The target was a family 52 glycosyltransferase from the Acinetobacter calcoaceticus/baumannii complex, possibly a single domain of the full protein. Its site comprised an exposed strand near the amino terminus and the surface beside it. Every structure here was computed, and every verdict on binding was inferred from those models rather than measured.

Target sequence: TIFKNSMYLKNKSEFISLFDLKIEKKHHSKVIKIFLGQPLSDYNFPLFNEKKVEYILKILDIDFYFPHPRERKKISSIETIQTDKIFEDYILELLSGEYAVEVYTFFSSAALTVTNLQNVKVFAVVDSEVLTFFLELYNVFEMNDVLLIKLDDV

Starting minibinder: SFGFVDSILNNVGTIQEFDLTFTLEELEEMRRYVLRRLKEAEGFDRDFYKLMLTVVQRIRNIIRERGASKLRVLIVAENTDDYIDIKVYERQ

Modelled complex:
């Protein structure tokens, strides 16, 4: 420490920049809630049932549904986003319009592309069965700032 | 030991300098600390803690790339009404 204090005065002119990061304190006027869809046909959990999904969209007050390109079934209760953009690019466009975004999913890995973005909160909707079955995946989600919403029993 | 992270956030109108040496173990401890603060945070505080997770990851990557055991850095943090700016330097 004493040696290092002596070197500070000498070394200030010899610092090597490693990186810099800047974050602006932005204000937003509206929060947009998007449910990020995914193909669920390989799974037979009650949480993923079509009527249950429509109910979830309603109780979470979701504004828009972002469909997976290979998804065959249509959401009827809320507006479905039509875009050629990948999910991350679509969210970046919304954020440029001074919105905050809340992203909801079951376990789509596309959600992880936006967890580090300013003004984005990411949630994963689970029940006890789904959480237990995908435990390691949800551990990864939580390590990446995905917040779990547990919806047991309907 | 990781209270400096909160000091950056909580002291608007300041420029702070931190002379720190990190090992991979300390970076993992810092990552856990920052993630815990992030889960508790709201609003802009969340964005700040996300930024600090990126700082941890960047320093960790540099140590790993070099095959080193530690890295001594100077972190210069400016917190204004409009932004937070984190500059990380290596000491020669």
């Amino acid at each position: 420490t004493i040696f290092k204090n002596s070197m500070y005065l000498k070394n200030k002119s010899e610092f090597i920049s490693l990186f810099d990061l800047k974050i602006e304190k932005k204000h937003h006027s509206k929060v947009i809630k998007i449910f990020l869809g995914q193909p669920l046909s390989d799974y037979n959990f009650p949480l993923f049932n079509e009527k249950k999904v429509e109910y979830i969209l309603k109780i979470l007050d979701i504004d828009f549904y972002f469909p997976h390109p290979r998804e065959r079934k249509k959401i009827s209760s809320i507006e479905t986003i039509q875009t050629d953009k990948i999910f991350e690019d679509y969210i970046l466009e919304l954020l440029s319009g001074e919105y905050a975004v809340e992203v909801y999913t079951f376990f789509s890995s596309a959600a992880l592309t936006v967890t580090n973005l300013q003004n984005v909160k990411v949630f994963a909707v689970v029940d006890s069965e789904v959480l237990t079955f995908f435990l390691e995946l949800y551990n990864v989600f939580e390590m990446n700032d995905v917040l779990l919403i547990k919806l047991d029993d309907v | 030991s990781f209270g400096f992270v909160d000091s950056i956030l909580n002291n608007v109108g300041t420029i702070q300098e931190f002379d720190l040496t990190f090992t991979l173990e300390e970076l993992e401890e810092m990552r856990r600390y920052v993630l815990r603060r992030l889960k508790e945070a709201e609003g802009f505080d969340r964005d700040f803690y996300k930024l600090m997770l990126t700082v941890v990851q960047r320093i960790r990557n540099i140590i790993r790339e070099r095959g080193a055991s530690k890295l001594r850095v100077l972190i210069v943090a400016e917190n204004t009404d409009d932004y937070i700016d984190i500059k990380v330097y290596e000491r020669q």

In the starting model, the binder's third strand paired with the target's strand between Ile16 and Ile23, while its second and third helices covered the neighbouring surface. Each step applied edits to the best design so far and was judged against it.

The first step combined Leu38→His, Val55→Tyr and Ile59→Trp. Leu38, in the second helix, had rested on target Asp145, and the other two, in the third helix, on target Phe19. It would seem that the edits lowered predicted affinity, and they were dropped. No reliable pose emerged. Two large rings may have crowded Phe19, though the histidine could also have been responsible.

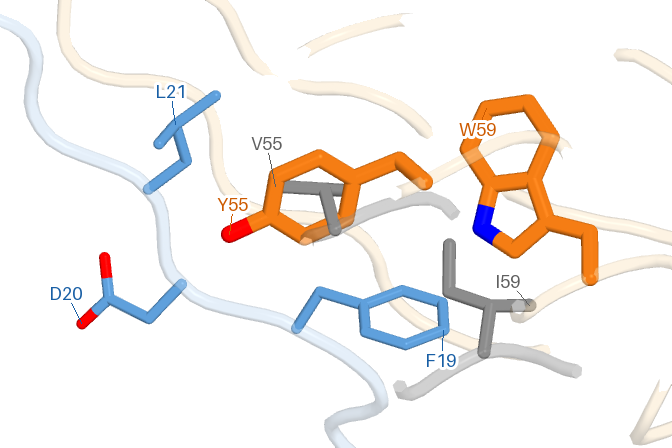
Val55→Tyr and Ile59→Trp beside target Phe19, Asp20 and Leu21, with old side chains gray, new ones orange and target residues blue. Each close-up shows one of several predicted models, with close polar atoms joined by dashes; some don't hold up in repeat predictions, and the text doesn't count them.

Next came Asp19→Ile, Asp47→Tyr and Asp85→Trp. Asp19, in the first strand, had no lasting contact, and Asp85, in the third, grazed target Leu21 and Lys22. Asp47, in the third helix, lay against target Ile23 and Gln118 and hydrogen-bonded to the Asn119 backbone. With these swapped in, the binder was predicted to bind much as before, and none was kept. Ile19 reached target Tyr8, Tyr47 met target Ile23, His28, Val31 and Ala100, and Trp85 covered target Asp20 and Lys22. The added contact brought no evident net benefit.

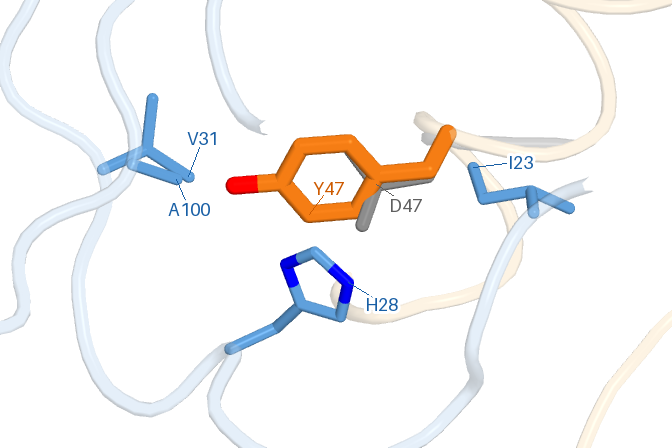
Asp47→Tyr with target Ile23, His28, Val31 and Ala100.

Val12→Ile enlarged a loop residue that only brushed target Lys25. In this model, the binder was no better or worse at binding, so valine stayed. Isoleucine remained just as peripheral.

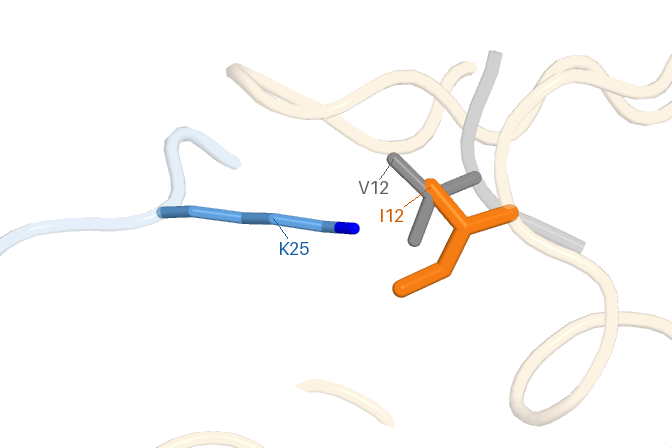
Val12→Ile near target Lys25.

Asp47→Leu revisited the residue on target Ile23, alongside Glu90→Gln in the third strand, where the glutamate paired its backbone with target Ile16 and leaned on Leu18. The edits appeared inconsequential for predicted binding and were set aside. Leu47 touched target Ile23 and His28. Gln90 kept both of the old contacts, as might be expected when pairing runs through the main chain.

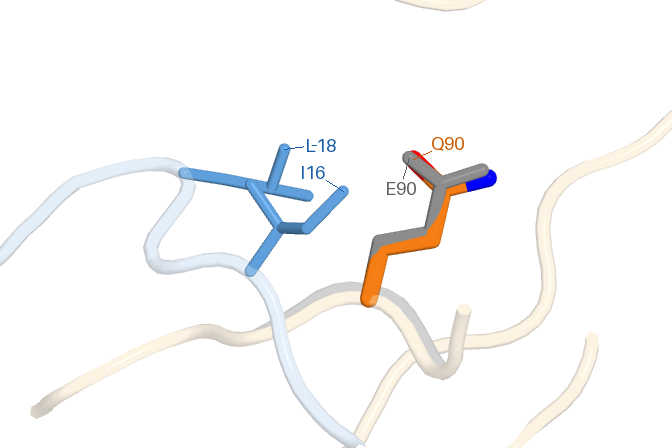
Glu90→Gln with target Ile16 and Leu18.

Leu35→Phe and Leu38→Tyr put rings on the second helix, where the leucines had touched target Met143 and Asp145, respectively. It would seem that the pair raised predicted affinity greatly, and this became the best design so far. Phe35 settled on target Ile149 and Leu151, and Tyr38 on target Leu60. The binder's Arg31 also gained a hydrogen bond to the target's Lys150 backbone and a salt bridge with Asp152. The rings probably seated the helix on a more hydrophobic patch, although their shares could not be separated.

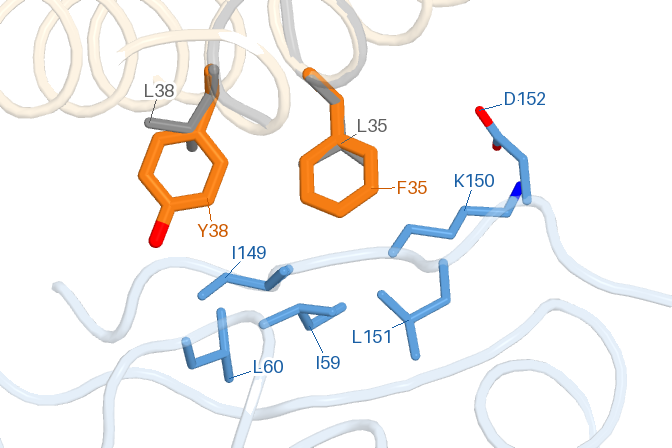
Leu35→Phe and Leu38→Tyr with target Ile59, Leu60 and Ile149 to Asp152.

Gln16→His and Arg31→Asn followed. Gln16, in the first strand, skimmed target Ile2, while Arg31, in the second helix, held target Lys150 and Asp152. With these swapped in, the binder was predicted to be far weaker, and both were discarded. His16 had no steady partner, and Asn31 merely grazed target Leu148. Phe35 and Tyr38 also slipped off target Leu151 and Leu60. Losing the arginine's reach and charge was the likelier cause.

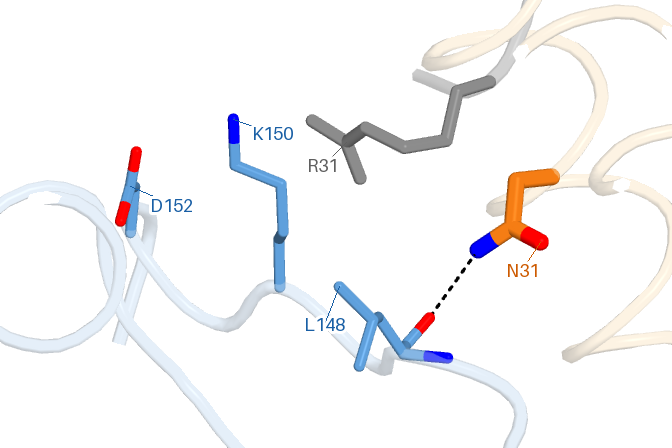
Arg31→Asn with target Leu148, Lys150 and Asp152.

Glu65→Arg reversed a charge in the third helix, at a position with no steady target contact. In this model, the binder became better at binding, and the edit was carried forward. Arg65 found no partner either, so the contacts did not explain the gain. Longer-range attraction to acidic target residues was one possibility.

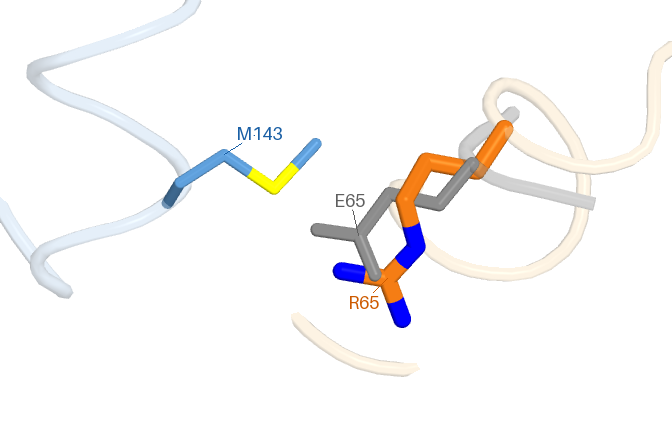
Glu65→Arg with target Met143.

Phe44→Glu replaced a third-helix ring lying on target Ile23 and Lys25. The edit appeared inconsequential for predicted binding and was not retained. Glu44 still touched Lys25, and the binder's Asp47 moved against Ile23, perhaps making up for the ring.

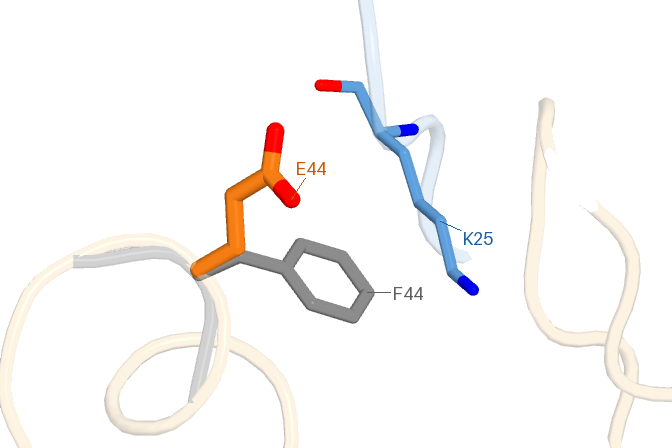
Phe44→Glu beside target Lys25.

Ile15→Thr, Phe35→Leu and Gln57→Ser were tried together. Ile15, in the first strand, by then had no steady contact, and Phe35 sat on target Ile149. Gln57, in the third helix, lay against target Glu142 and Leu147 and hydrogen-bonded to the Val146 backbone. It would seem that the edits lowered predicted affinity sharply, and they were rejected. Thr15 stayed clear of the target, Leu35 barely reached target Phe123, and Ser57 only brushed target Glu142. Either of the last two side chains may have been too small to bridge the interface.

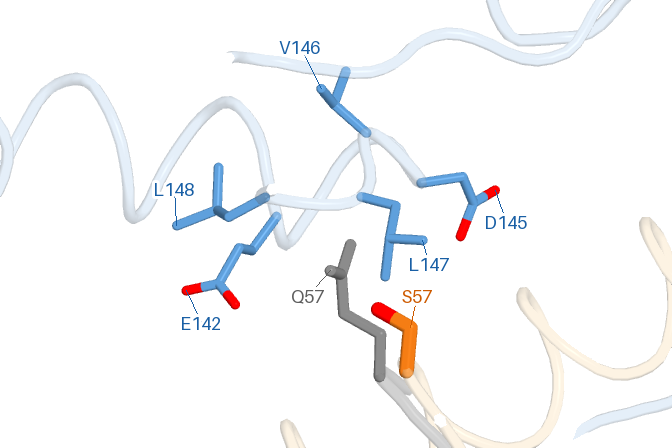
Gln57→Ser with target Glu142 and Asp145 to Leu148.

Gln57→Ser then returned with Asp85→Thr. The glutamine had the same contacts, while the aspartate sat near the like charge of target Asp20. Swapping these in gave a far weaker binder in the prediction, and neither was kept. Thr85 rested on target Lys22, and Ser57 scarcely touched target Leu147 and Leu148. The serine was common to both steep losses, which suggested that position 57 needed length, though it was never edited alone.

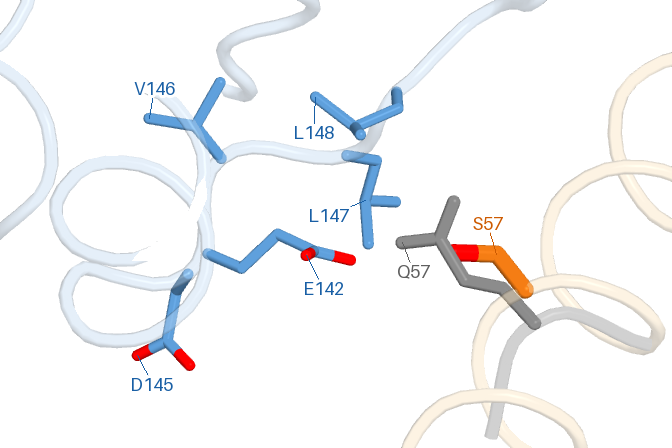
Gln57→Ser with target Glu142, Asp145, Val146, Leu147 and Leu148.

The next step made Arg58→Glu, Asp82→Ser and Asp85→Glu. Arg58, in the third helix, lay on target Phe19 and formed a salt bridge with Asp145. Asp82, in a loop, paired its backbone with target Lys25, and Asp85 still faced target Asp20. In this model, the binder became much worse at binding, and the edits were abandoned. Ser82 preserved the pairing, and Glu85 stayed close to Asp20. Glu58 kept Phe19 but lost the salt bridge, making that charge reversal the main suspect.

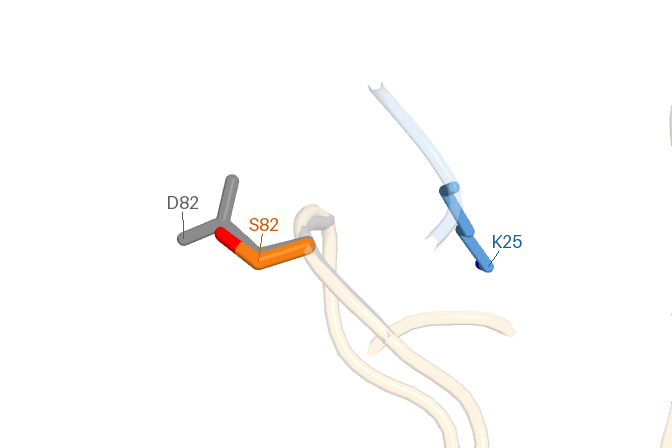
Asp82→Ser beside target Lys25.

Tyr38→Leu, Ile62→Thr and Asp85→Asn came next. Tyr38 no longer had a steady contact, Ile62 in the third helix touched target Leu18 and Phe19, and Asp85 remained near target Asp20. The set appeared beneficial to predicted binding and became the best design so far. Leu38 met target Phe123, while Thr62 only grazed target Leu18. Asn85 hydrogen-bonded to target Asp20 and the Leu21 backbone. Trading repulsion for hydrogen bonds plausibly helped, but so might the leucine's packing. Tyr38 was evidently dispensable.

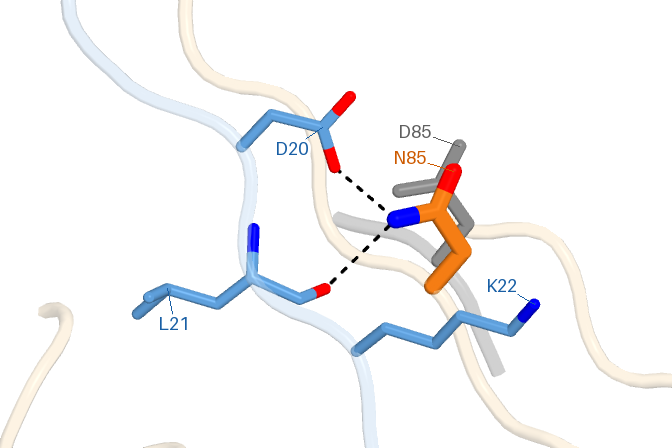
Asp85→Asn with target Asp20, Leu21 and Lys22.

Ile59→Leu and Arg64→Glu altered the third helix. Ile59 touched target Phe19, and Arg64 made a hydrogen bond to target Asn139 and a salt bridge with Glu142. It would seem that the edits left predicted affinity about where it was, and they were not adopted. Leu59 kept Phe19, Glu64 lost both partners, and the pose shifted. New contacts, including the binder's Phe35 on target Leu151, may have compensated.

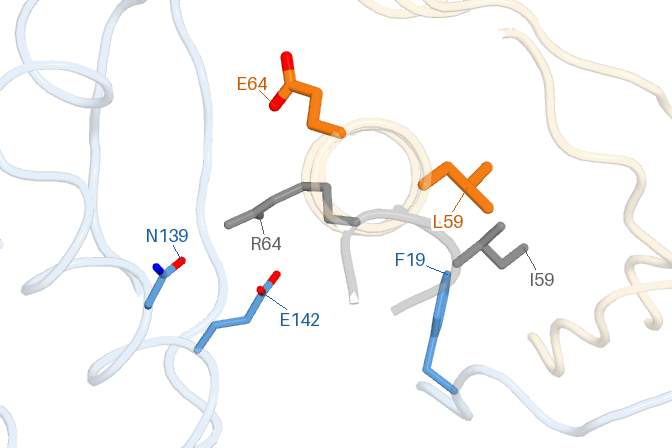
Ile59→Leu and Arg64→Glu with target Phe19, Asn139 and Glu142.

Asn61→Ala trimmed a third-helix residue that hydrogen-bonded to the backbone of target Glu142. With alanine swapped in, the binder was predicted to be far weaker, so asparagine stayed. Ala61 barely reached Glu142, the pose moved, and the binder's Phe35 and Leu38 left target Ile149 and Phe123. The hydrogen bond had probably helped hold both helices in register.

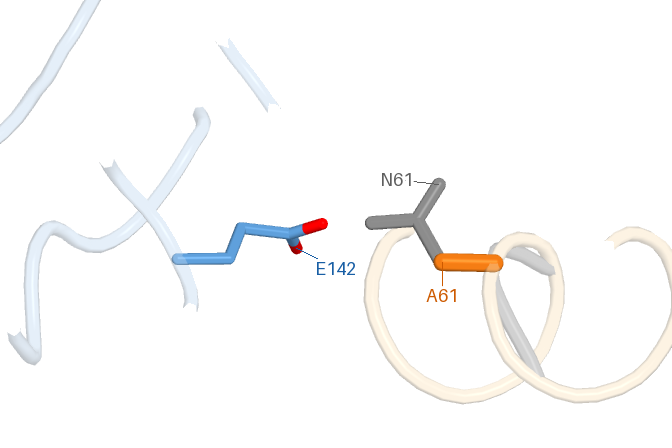
Asn61→Ala beside target Glu142.

Gln57→Glu, Asp81→Glu and Asn85→Ser followed. Gln57 now hydrogen-bonded to the backbones of target Glu142, Val146 and Leu148. Asp81, in a loop, brushed target Lys25, and Asn85 bonded to target Asp20 and Leu21. In this model, the binder was no better or worse at binding, and the edits were left behind. Glu57 gave up its hydrogen bonds but lay against target Leu148 and Lys150. Glu81 remained marginal, and Ser85 only grazed the target strand. Length at position 57 thus seemed to matter more than particular bonds, and the bonds at 85 also looked expendable.

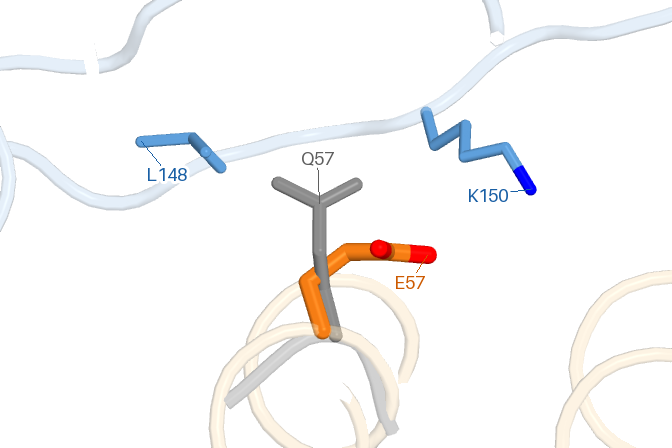
Gln57→Glu with target Leu148 and Lys150.

Phe18→Thr removed a first-strand ring that touched target Thr1. The edit appeared inconsequential for predicted binding and was not kept. Thr18 made no lasting contact, suggesting that the target's terminus contributed little.

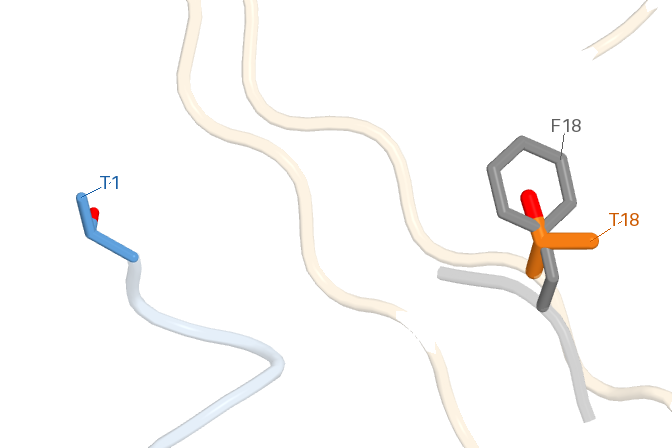
Phe18→Thr near target Thr1.

Leu51→Glu, Leu74→Phe and Glu90→Ala were also combined. Leu51, in the third helix, lay on target Leu21 and Ile23, and Leu74, in the second strand, on target Phe15. Glu90 still met target Ile16 and Leu18. It would seem that predicted affinity stayed about level, and the edits were dropped. Glu51 exchanged Leu21 for a salt bridge with target Lys121, while Phe74 added target Tyr8. Ala90 kept the old contacts. Gains and losses may have cancelled.

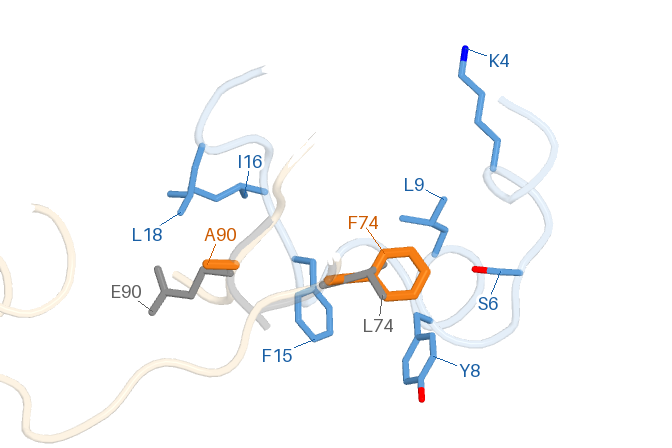
Leu74→Phe and Glu90→Ala with target residues including Tyr8, Phe15, Ile16 and Leu18.

The best design overall carried Leu35→Phe, Ile62→Thr, Glu65→Arg and Asp85→Asn, with Leu38 restored. It was predicted to bind far better than the start, through a confidently modelled interface.

Final design: SFGFVDSILNNVGTIQEFDLTFTLEELEEMRRYVFRRLKEAEGFDRDFYKLMLTVVQRIRNTIRRRGASKLRVLIVAENTDDYINIKVYERQ

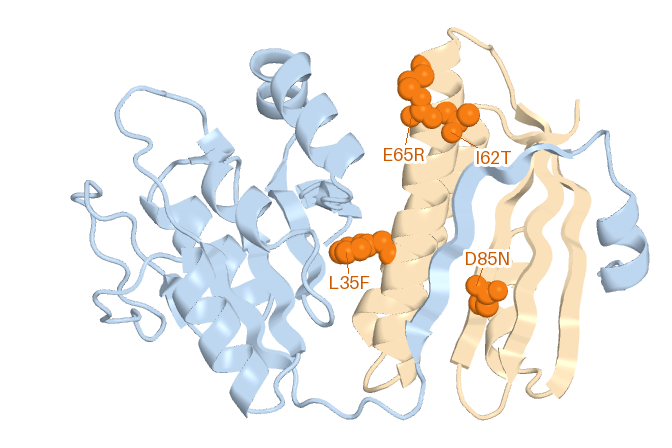
The final complex, with the target pale blue, the binder pale orange and side chains that differ from the start as orange spheres.

The predictions favored a binder that paired its backbone with the target's exposed strand through positions 82, 84, 86, 88 and 90, and covered target Phe19 with aliphatic side chains at 55 and 59. Beside this, they favored Asn61 bonded to the target's Glu142 backbone, the clearest single requirement. Evidence from combined edits also pointed to phenylalanine at 35 over target Ile149, a long polar side chain at 57, and arginines at 31 and 58 facing target aspartates. Arginine at 65 helped without a visible contact, and a neutral residue at 85 plausibly suited target Asp20.

The changes to avoid were shortening 31, 57 or 61, making 58 acidic and, less certainly, crowding target Phe19 with large rings. Binder positions 12, 18, 44, 47 and 90 tolerated the edits tried but offered no predicted gain.